Biochemist: The target is the small subunit of a bacterial nitrite reductase (NADH).

Target sequence: MTTTELHHRHTSALPAWTTVCTVARLPVERGVAALVAGRQVAIFRLHDDRVFAVGHRDPFTGVNVIARGIVGSARIGDELVPTVASPLHKQVFDLRTGECLSEPGVELGRWDVRVREEWVQVRPAVAIPRAEVA

Starting minibinder: PSLEEELRRLKEEIEEDLRKPPITVPEIIVVNGGEIYRVRIEAIRIERGGNVRVNVKLKVEKL

Predicted structure:
């Protein structure tokens, strides 16, 4: 089962999309910080043009620094997943889910992100069963 | 919330963050009232005594 189920169930309850910036303002493999609806979000564009959005707050320190994090990849099972490492304590988070790879239950918080006509848009992620989003 | 209130809360949050190792982003995009702003840290003052006190000045530019 995939996240496609979200598109078919109760989209009328989903948060509204917020336009943040053009995709051209997202440096490849660097984060951009945004304040959206009272929450700080870190937005990343990868070399293959995939875009991810996660919480900007490092959950281990409470400091908003994740947009300064180091983009990388990690192998989880048979899959190579995109990651970001906190610049403060080097904990590594899965960019797709926001989950910390080394500490179960610790997460950045995931945001939905999309590109529409050159514009990057975000919204708070729809709640789904945690941990095994892939 | 008004832009002014949201910027006040953001300023406070940045000041709290800077009481730890002084690392922050150079700018933050703020979306408020359907408008998009670039908010940069223009100045940082850190005073050390019994407690560390941080004051920042923000520069706001509508995009």
């Amino acid at each position: 089962m995939t996240t496609t189920e979200l598109h078919h169930r109760h989209t009328s309850a989903l948060p509204a999309w917020t336009t943040v910036c053009t995709v051209a303002r997202l440096p490849v493999e660097r984060g951009v910080a945004a304040l959206v609806a009272g929450r700080q979000v870190a937005i990343f564009r990868l070399h293959d043009d995939r875009v991810f959005a996660v919480g900007h707050r490092d959950p281990f320190t409470g400091v908003n620094v994740i947009a300064r994090g180091i983009v990388g990849s990690a192998r989880i099972g048979d899959e190579l997943v995109p990651t970001v490492a906190s610049p403060l304590h080097k904990q590594v988070f899965d960019l797709r889910t926001g989950e910390c790879l080394s500490e179960p239950g610790v997460e950045l918080g995931r945001w939905d992100v999309r590109v529409r006509e050159e514009w990057v848009q975000v919204r708070p992620a729809v709640a789904i069963p945690r941990a095994e989003v892939a | 919330p008004s832009l002014e209130e949201e910027l006040r809360r953001l300023k406070e949050e940045i000041e709290e963050d800077l009481r730890k190792p002084p690392i922050t982003v150079p700018e933050i995009i703020v979306v408020n009232g359907g408008e998009i702003y670039r908010v940069r840290i223009e100045a940082i003052r850190i005073e050390r005594g019994g407690n560390v006190r941080v004051n920042v000045k923000l520069k706001v530019e509508k995009l």

All structures and binding changes discussed here are computed predictions, not measurements.

What happens with E13L+I28T+I29L in the binder?

Structural biologist: Predicted affinity decreases sharply. In the starting design, binder Glu13 hydrogen-bonds to target Gln40, and binder Ile28 rests on target Ala33 and Ala34. Binder Ile29 sits against target Val20, Cys21, Val32 and Ala34, while its backbone pairs with the target's strand at Ala33 and Leu35. The mutant cannot be placed reliably on the target, and no single mutation can be blamed. The starting design remains the current lead.

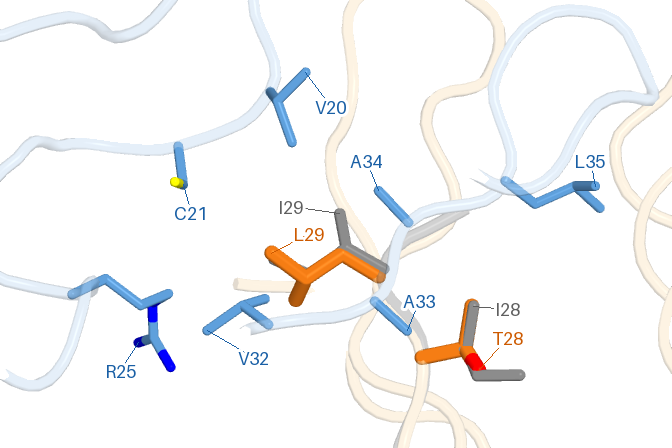
I29L and I28T near target Val20, Val32, Ala33 and Ala34, with old side chains gray, new ones orange and target residues blue. Each close-up shows one of several predicted models, with close polar atoms joined by dashes; a bond that most other predictions lack is treated as absent in the text.

Biochemist: What about V31Y?

Structural biologist: This candidate is expected to be a much weaker binder. Binder Val31 touches target Thr18 and Val20 and shares a backbone hydrogen bond with target Leu35. With tyrosine, no dependable binding arrangement emerges. The ring may be too bulky to fit beside the paired strands.

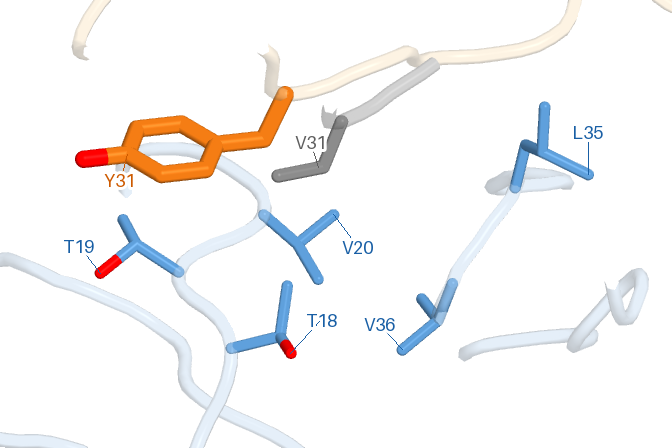
V31Y beside target Thr18, Val20 and Leu35.

Biochemist: How does I23K fare?

Structural biologist: Predicted affinity increases greatly, making this the current lead. In the loop after the binder's first helix, Ile23 leans on target Leu88. Lysine finds no lasting partner, but binder Pro22 takes up contact with that leucine. Perhaps a residue comfortable in water lets the loop settle more favorably, though the contacts hardly explain so large a gain.

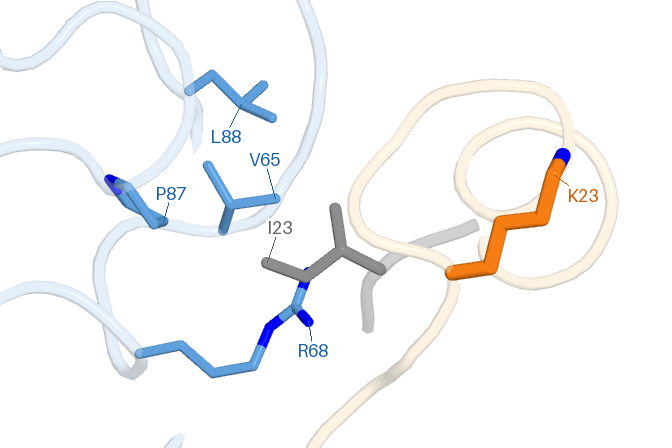
I23K near target Val65, Arg68, Pro87 and Leu88.

Biochemist: With Lys23 carried forward, what does V25P do?

Structural biologist: The modelled interface deteriorates badly. Binder Val25, in the same loop, only grazes target Arg68. Proline keeps no consistent contact, and neighbouring binder Pro26 loses its hold on that arginine. Consecutive prolines may restrict this version of the loop to an unsuitable shape.

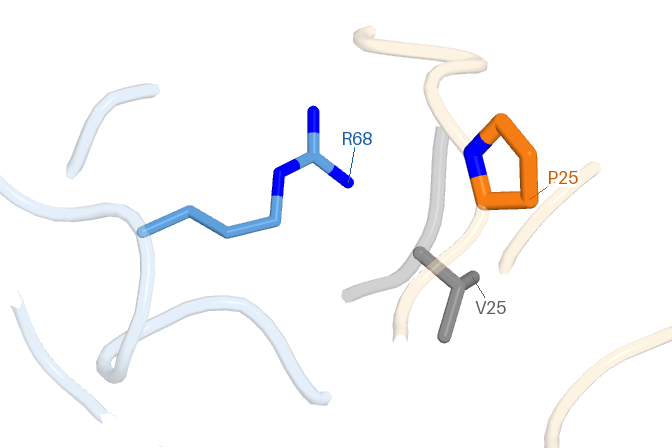
V25P with target Arg68.

Biochemist: And L10V+D17Q+I29F?

Structural biologist: It ranks about the same, so the current lead stays. On the binder's helix, Val10 still meets target Leu35, and Gln17, like the aspartate, touches target Val63 and hydrogen-bonds to Asn64. Binder Phe29 preserves the strand pairing and most of the isoleucine's packing. Binder Glu27 gains a backbone hydrogen bond to target Ala33 but loses its salt bridge to target Arg25. Such gains and losses may cancel.

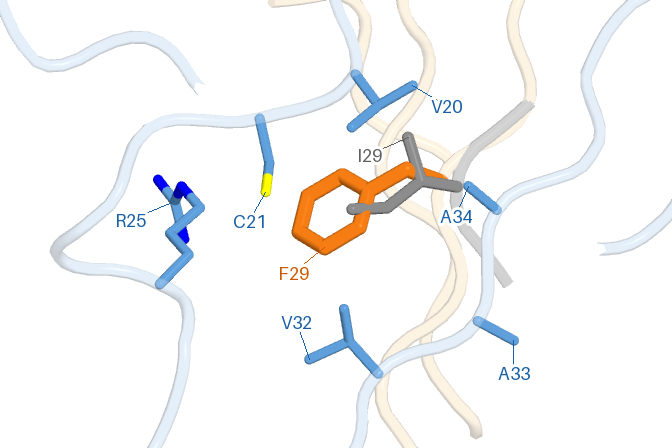
I29F among target Val20, Cys21, Arg25 and Val32.

Biochemist: What comes of E27W?

Structural biologist: It is predicted to diminish binding severely. Glu27, on the binder's first strand, forms that salt bridge with target Arg25, whereas tryptophan lies against target Val32. The hydrophobic contact seems a poor substitute for the charge pair.

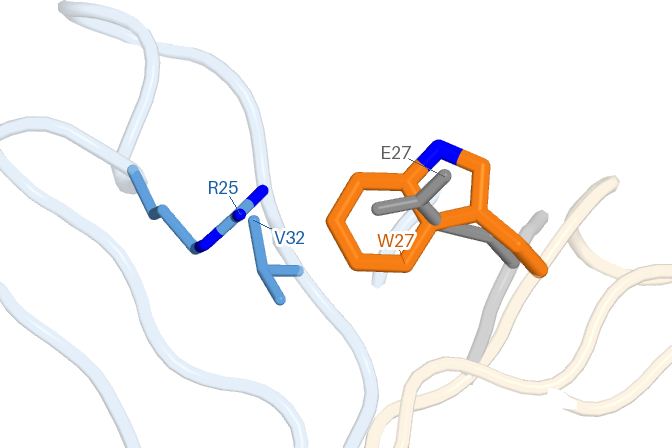
E27W near target Arg25 and Val32.

Biochemist: How about E13P+V25M+E27D?

Structural biologist: That candidate ranks far worse. Binder Pro13 loses the hydrogen bond to target Gln40, the shorter Asp27 lacks the salt bridge, and Met25 merely brushes target Asn64 and Arg68. Binder Leu10, Asp17 and Lys20 also lose contacts along the helix. This would fit proline distorting the helix, although the mutations' effects cannot be separated.

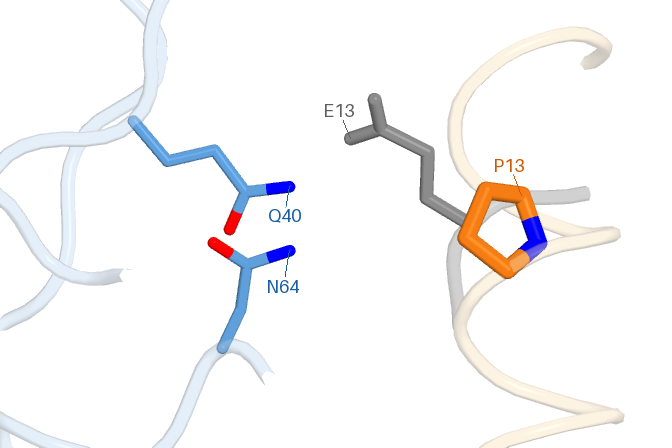
E13P with target Gln40 and Asn64.

Biochemist: What is the prediction for V25Q?

Structural biologist: It is expected to be a weaker binder. Glutamine, like valine, only skims target Arg68, but binder Ile29 loses its packing against target Cys21 and Val32. A change in the loop may therefore affect how the adjoining strand sits.

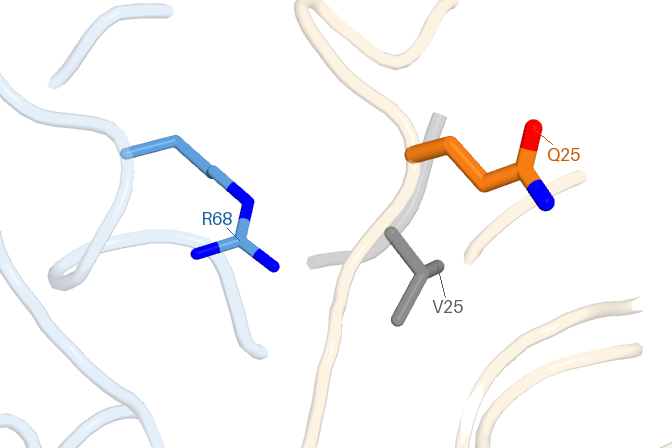
V25Q beside target Arg68.

Biochemist: And V31I?

Structural biologist: Predicted affinity decreases. Isoleucine retains valine's contacts with target Thr18 and Val20 and the backbone bond to target Leu35. However, Ile36 on the binder's second strand loses contact with target Val20. Together with the tyrosine result, this suggests little spare room around binder position 31.

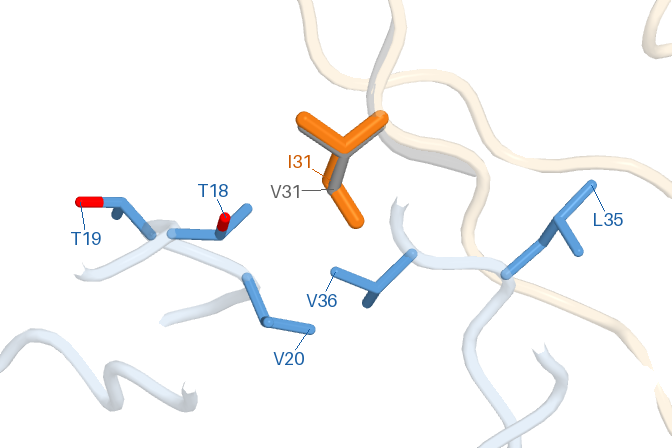
V31I near target Thr18, Val20 and Leu35.

Biochemist: What does E6K+P26D+E27Q do?

Structural biologist: The modelled interface deteriorates. Binder position 6 stays at the fringe, near target Leu35. Binder Asp26 gives up proline's contact with target Arg68, and neutral Gln27 cannot form the salt bridge to target Arg25. Binder Leu10 and Ile29 also lose packing, while Val25 and Ile28 gain some. The lost arginine contacts are plausible causes, but neither is isolated here.

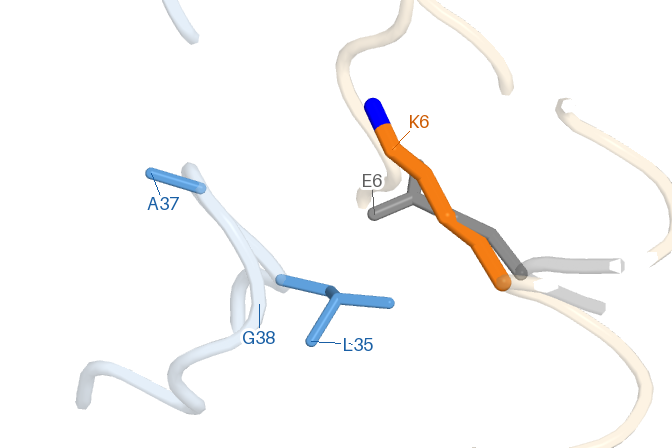
E6K near target Leu35, Ala37 and Gly38.

Biochemist: How does T24F compare with the current lead?

Structural biologist: It ranks worse. Thr24 in the binder's loop makes only glancing contact with target Arg68. Phenylalanine lies more fully against it, but the salt bridge between binder Glu27 and target Arg25 disappears. Accommodating the ring may cost more elsewhere than it earns locally.

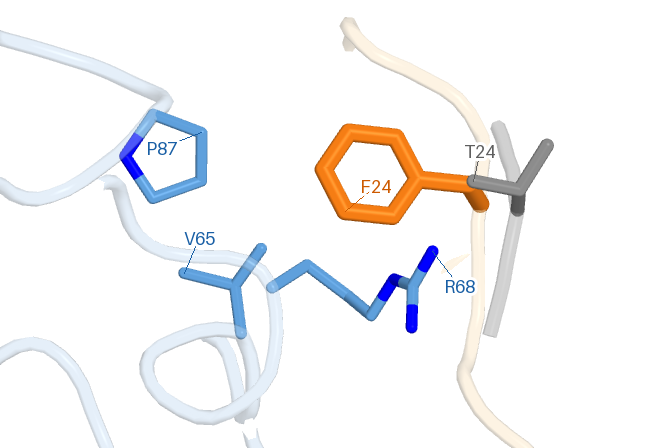
T24F with target Val65, Arg68 and Pro87.

Biochemist: What about E13R?

Structural biologist: This mutation is predicted to boost binding, and it joins Lys23 in the current lead. Binder Glu13 hydrogen-bonds to target Gln40, whereas arginine reaches the backbone of Gly62 in a target loop. Its long side chain can donate hydrogen bonds to a backbone carbonyl, which may anchor the binder's helix better.

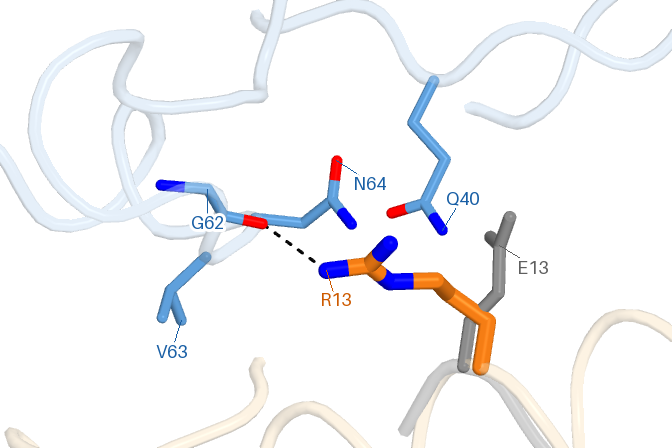
E13R near target Gln40, Gly62, Val63 and Asn64.

Biochemist: With Arg13 in place, what does V25P do?

Structural biologist: Predicted affinity again decreases steeply. This time proline nestles against target His56 and Arg68, where valine hardly makes contact, and binder Asp17 gains a bond to the backbone of target Asn64. Yet binder Pro22 leaves target Val65, and binder Thr24 loses a hydrogen bond to target Arg68. Disturbing the surrounding loop may outweigh the new contacts.

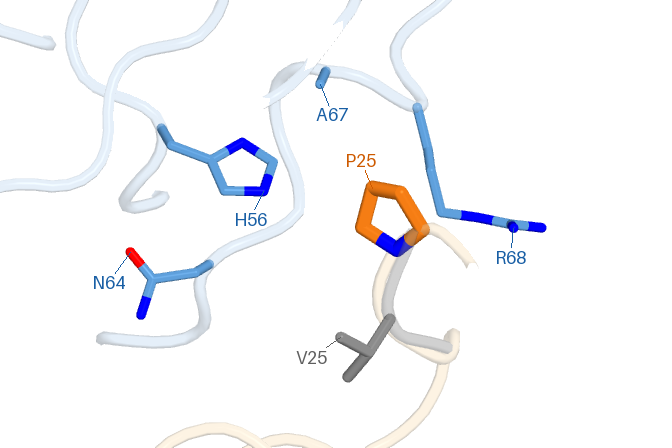
V25P beside target His56, Asn64, Ala67 and Arg68.

Biochemist: And R53E?

Structural biologist: Predicted affinity is essentially unchanged, and the mutation is not kept. Position 53, on the binder's third strand, has no persistent target contact with either charge, which probably explains the indifference. Elsewhere, binder Asp17 and Ile28 gain contacts while Thr24 loses its hydrogen bond.

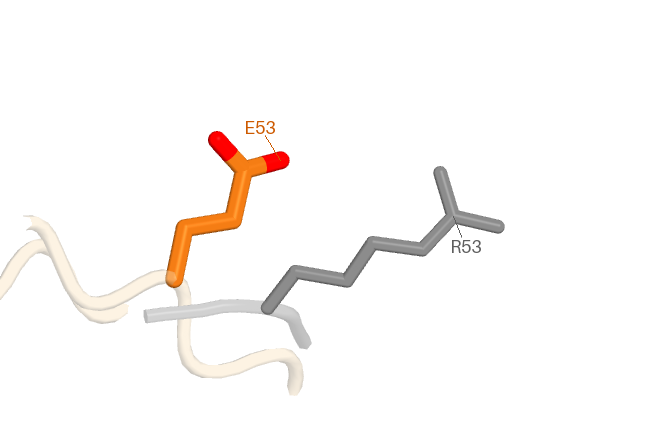
R53E, with no target residue near enough to be drawn.

Biochemist: How does P21S+I44T+E61K fare?

Structural biologist: The modelled interface improves, and all three mutations enter the current lead. Binder Ser21 settles against target Val63 and Leu88, which proline only brushes. Binder Lys23 now rests on target Leu88, and binder Asp17 bonds to the backbone of target Asn64, although binder Pro22, Thr24 and Val31 lose some interactions. Binder positions 44 and 61, on the second and third strands, make no regular target contact before or after. A more adaptable loop is a reasonable explanation, but serine cannot be credited alone.

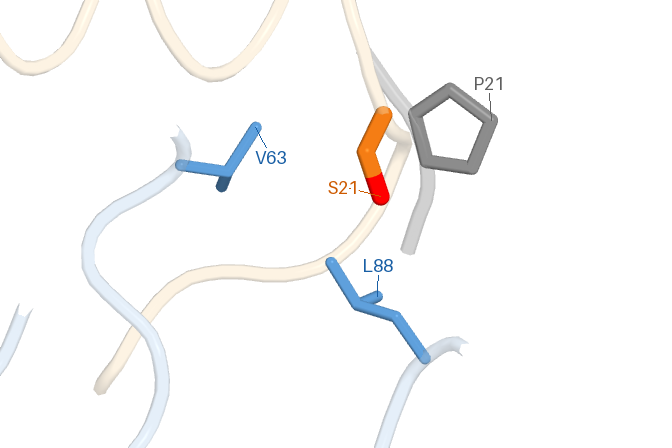
P21S with target Val63 and Leu88.

Biochemist: What happens with K23F on that background?

Structural biologist: It ranks about level, so lysine stays. Binder Lys23 touches target Leu88 and hydrogen-bonds to the backbone of target Pro87, but sits near the like charge of target Lys90. Phenylalanine keeps just the leucine contact. Relief from repulsion may offset the lost hydrogen bond.

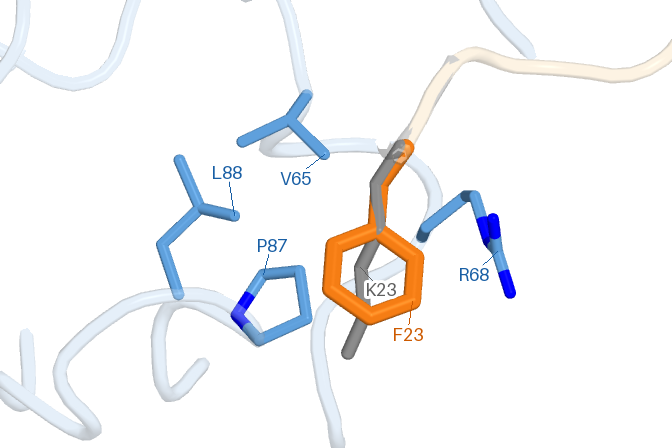
K23F near target Val65, Arg68, Pro87 and Leu88.

Biochemist: And K23N+T24I+V25P?

Structural biologist: Predicted binding holds about steady, leaving the current lead in place. Binder Asn23 and Ile24 make only light contacts, giving up hydrogen bonds to target Pro87 and Arg68, respectively. Binder Pro25 rests on target His56 and Arg68, where valine meets Ala33 and Arg68. So proline can be tolerated here, perhaps because the altered neighbours, or the inherited Ser21, let the loop accommodate it.

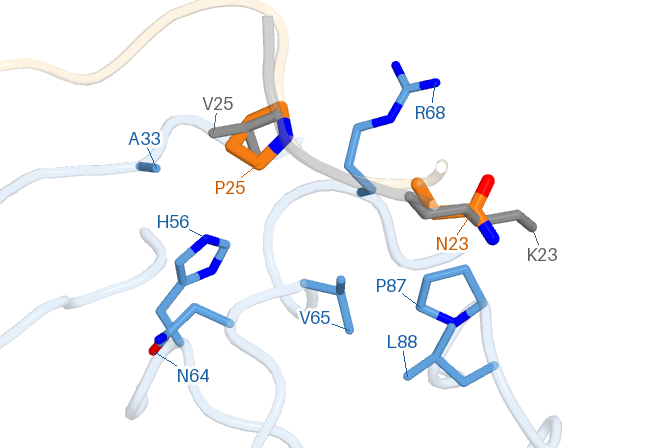
V25P and K23N near target His56, Arg68, Pro87 and Leu88.

Biochemist: What does I28M do?

Structural biologist: The modelled interface neither improves nor deteriorates appreciably, and isoleucine stays. On the binder's first strand, both side chains cover target Ala33, Ala34, Leu35 and Gln40. This surface appears to accept either hydrophobic shape.

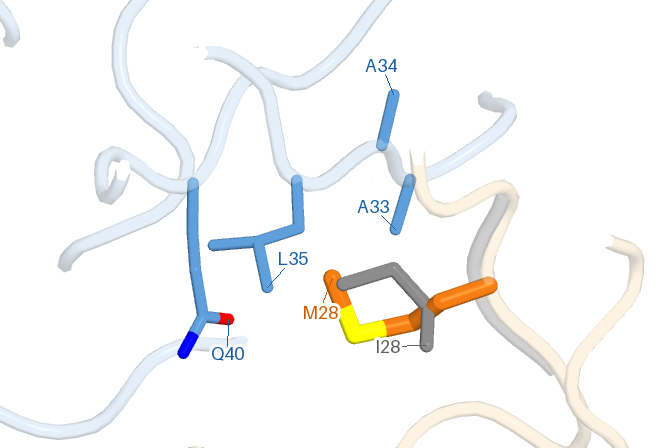
I28M against target Ala33, Ala34, Leu35 and Gln40.

Biochemist: Which candidate is best overall?

Structural biologist: The one carrying E13R+P21S+I23K+I44T+E61K. It is expected to be a much stronger binder than the starting design, and its interface is predicted with confidence.

Its sequence is: PSLEEELRRLKERIEEDLRKSPKTVPEIIVVNGGEIYRVRIEATRIERGGNVRVNVKLKVKKL

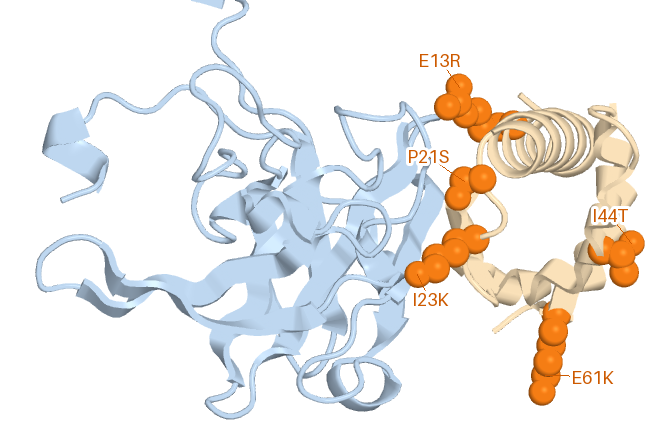
The whole final complex, with the target pale blue, the binder pale orange and side chains that differ from the start as orange spheres.

Biochemist: What does this target want from a binder?

Structural biologist: The predictions favor a binder strand whose backbone, at positions 29 and 31, pairs with target Ala33 and Leu35, with hydrophobic side chains covering the surrounding surface. Binder position 28 accepts isoleucine or methionine, and position 29 suits isoleucine, with phenylalanine tolerated in one combination. Position 31 favors valine over the larger isoleucine and tyrosine. Glutamate is worth keeping at binder position 27: every candidate replacing it ranks worse, although its salt bridge to target Arg25 is not evident in the final complex.

On the binder's helix, they favor an aliphatic residue at 10 against target Leu35, arginine at 13 reaching the backbone of target Gly62, and a hydrogen-bonding side chain at 17 for target Asn64. Proline within that helix is probably best avoided, though it appears only alongside other mutations.

The binder's loop faces target Val63, Arg68 and Leu88, and its predicted preferences depend on context. Lysine at binder position 23 far outranks the original isoleucine, yet phenylalanine matches it in a later background, so charge does not seem essential. The favored loop also has Ser21, which arrives with two distant mutations, and retains Thr24 and Val25. The predictions argue against phenylalanine at 24, and against glutamine or proline alone at 25. Each of those changes costs contacts elsewhere, so a loop mutation is best judged by what its neighbours keep as well as by what it touches.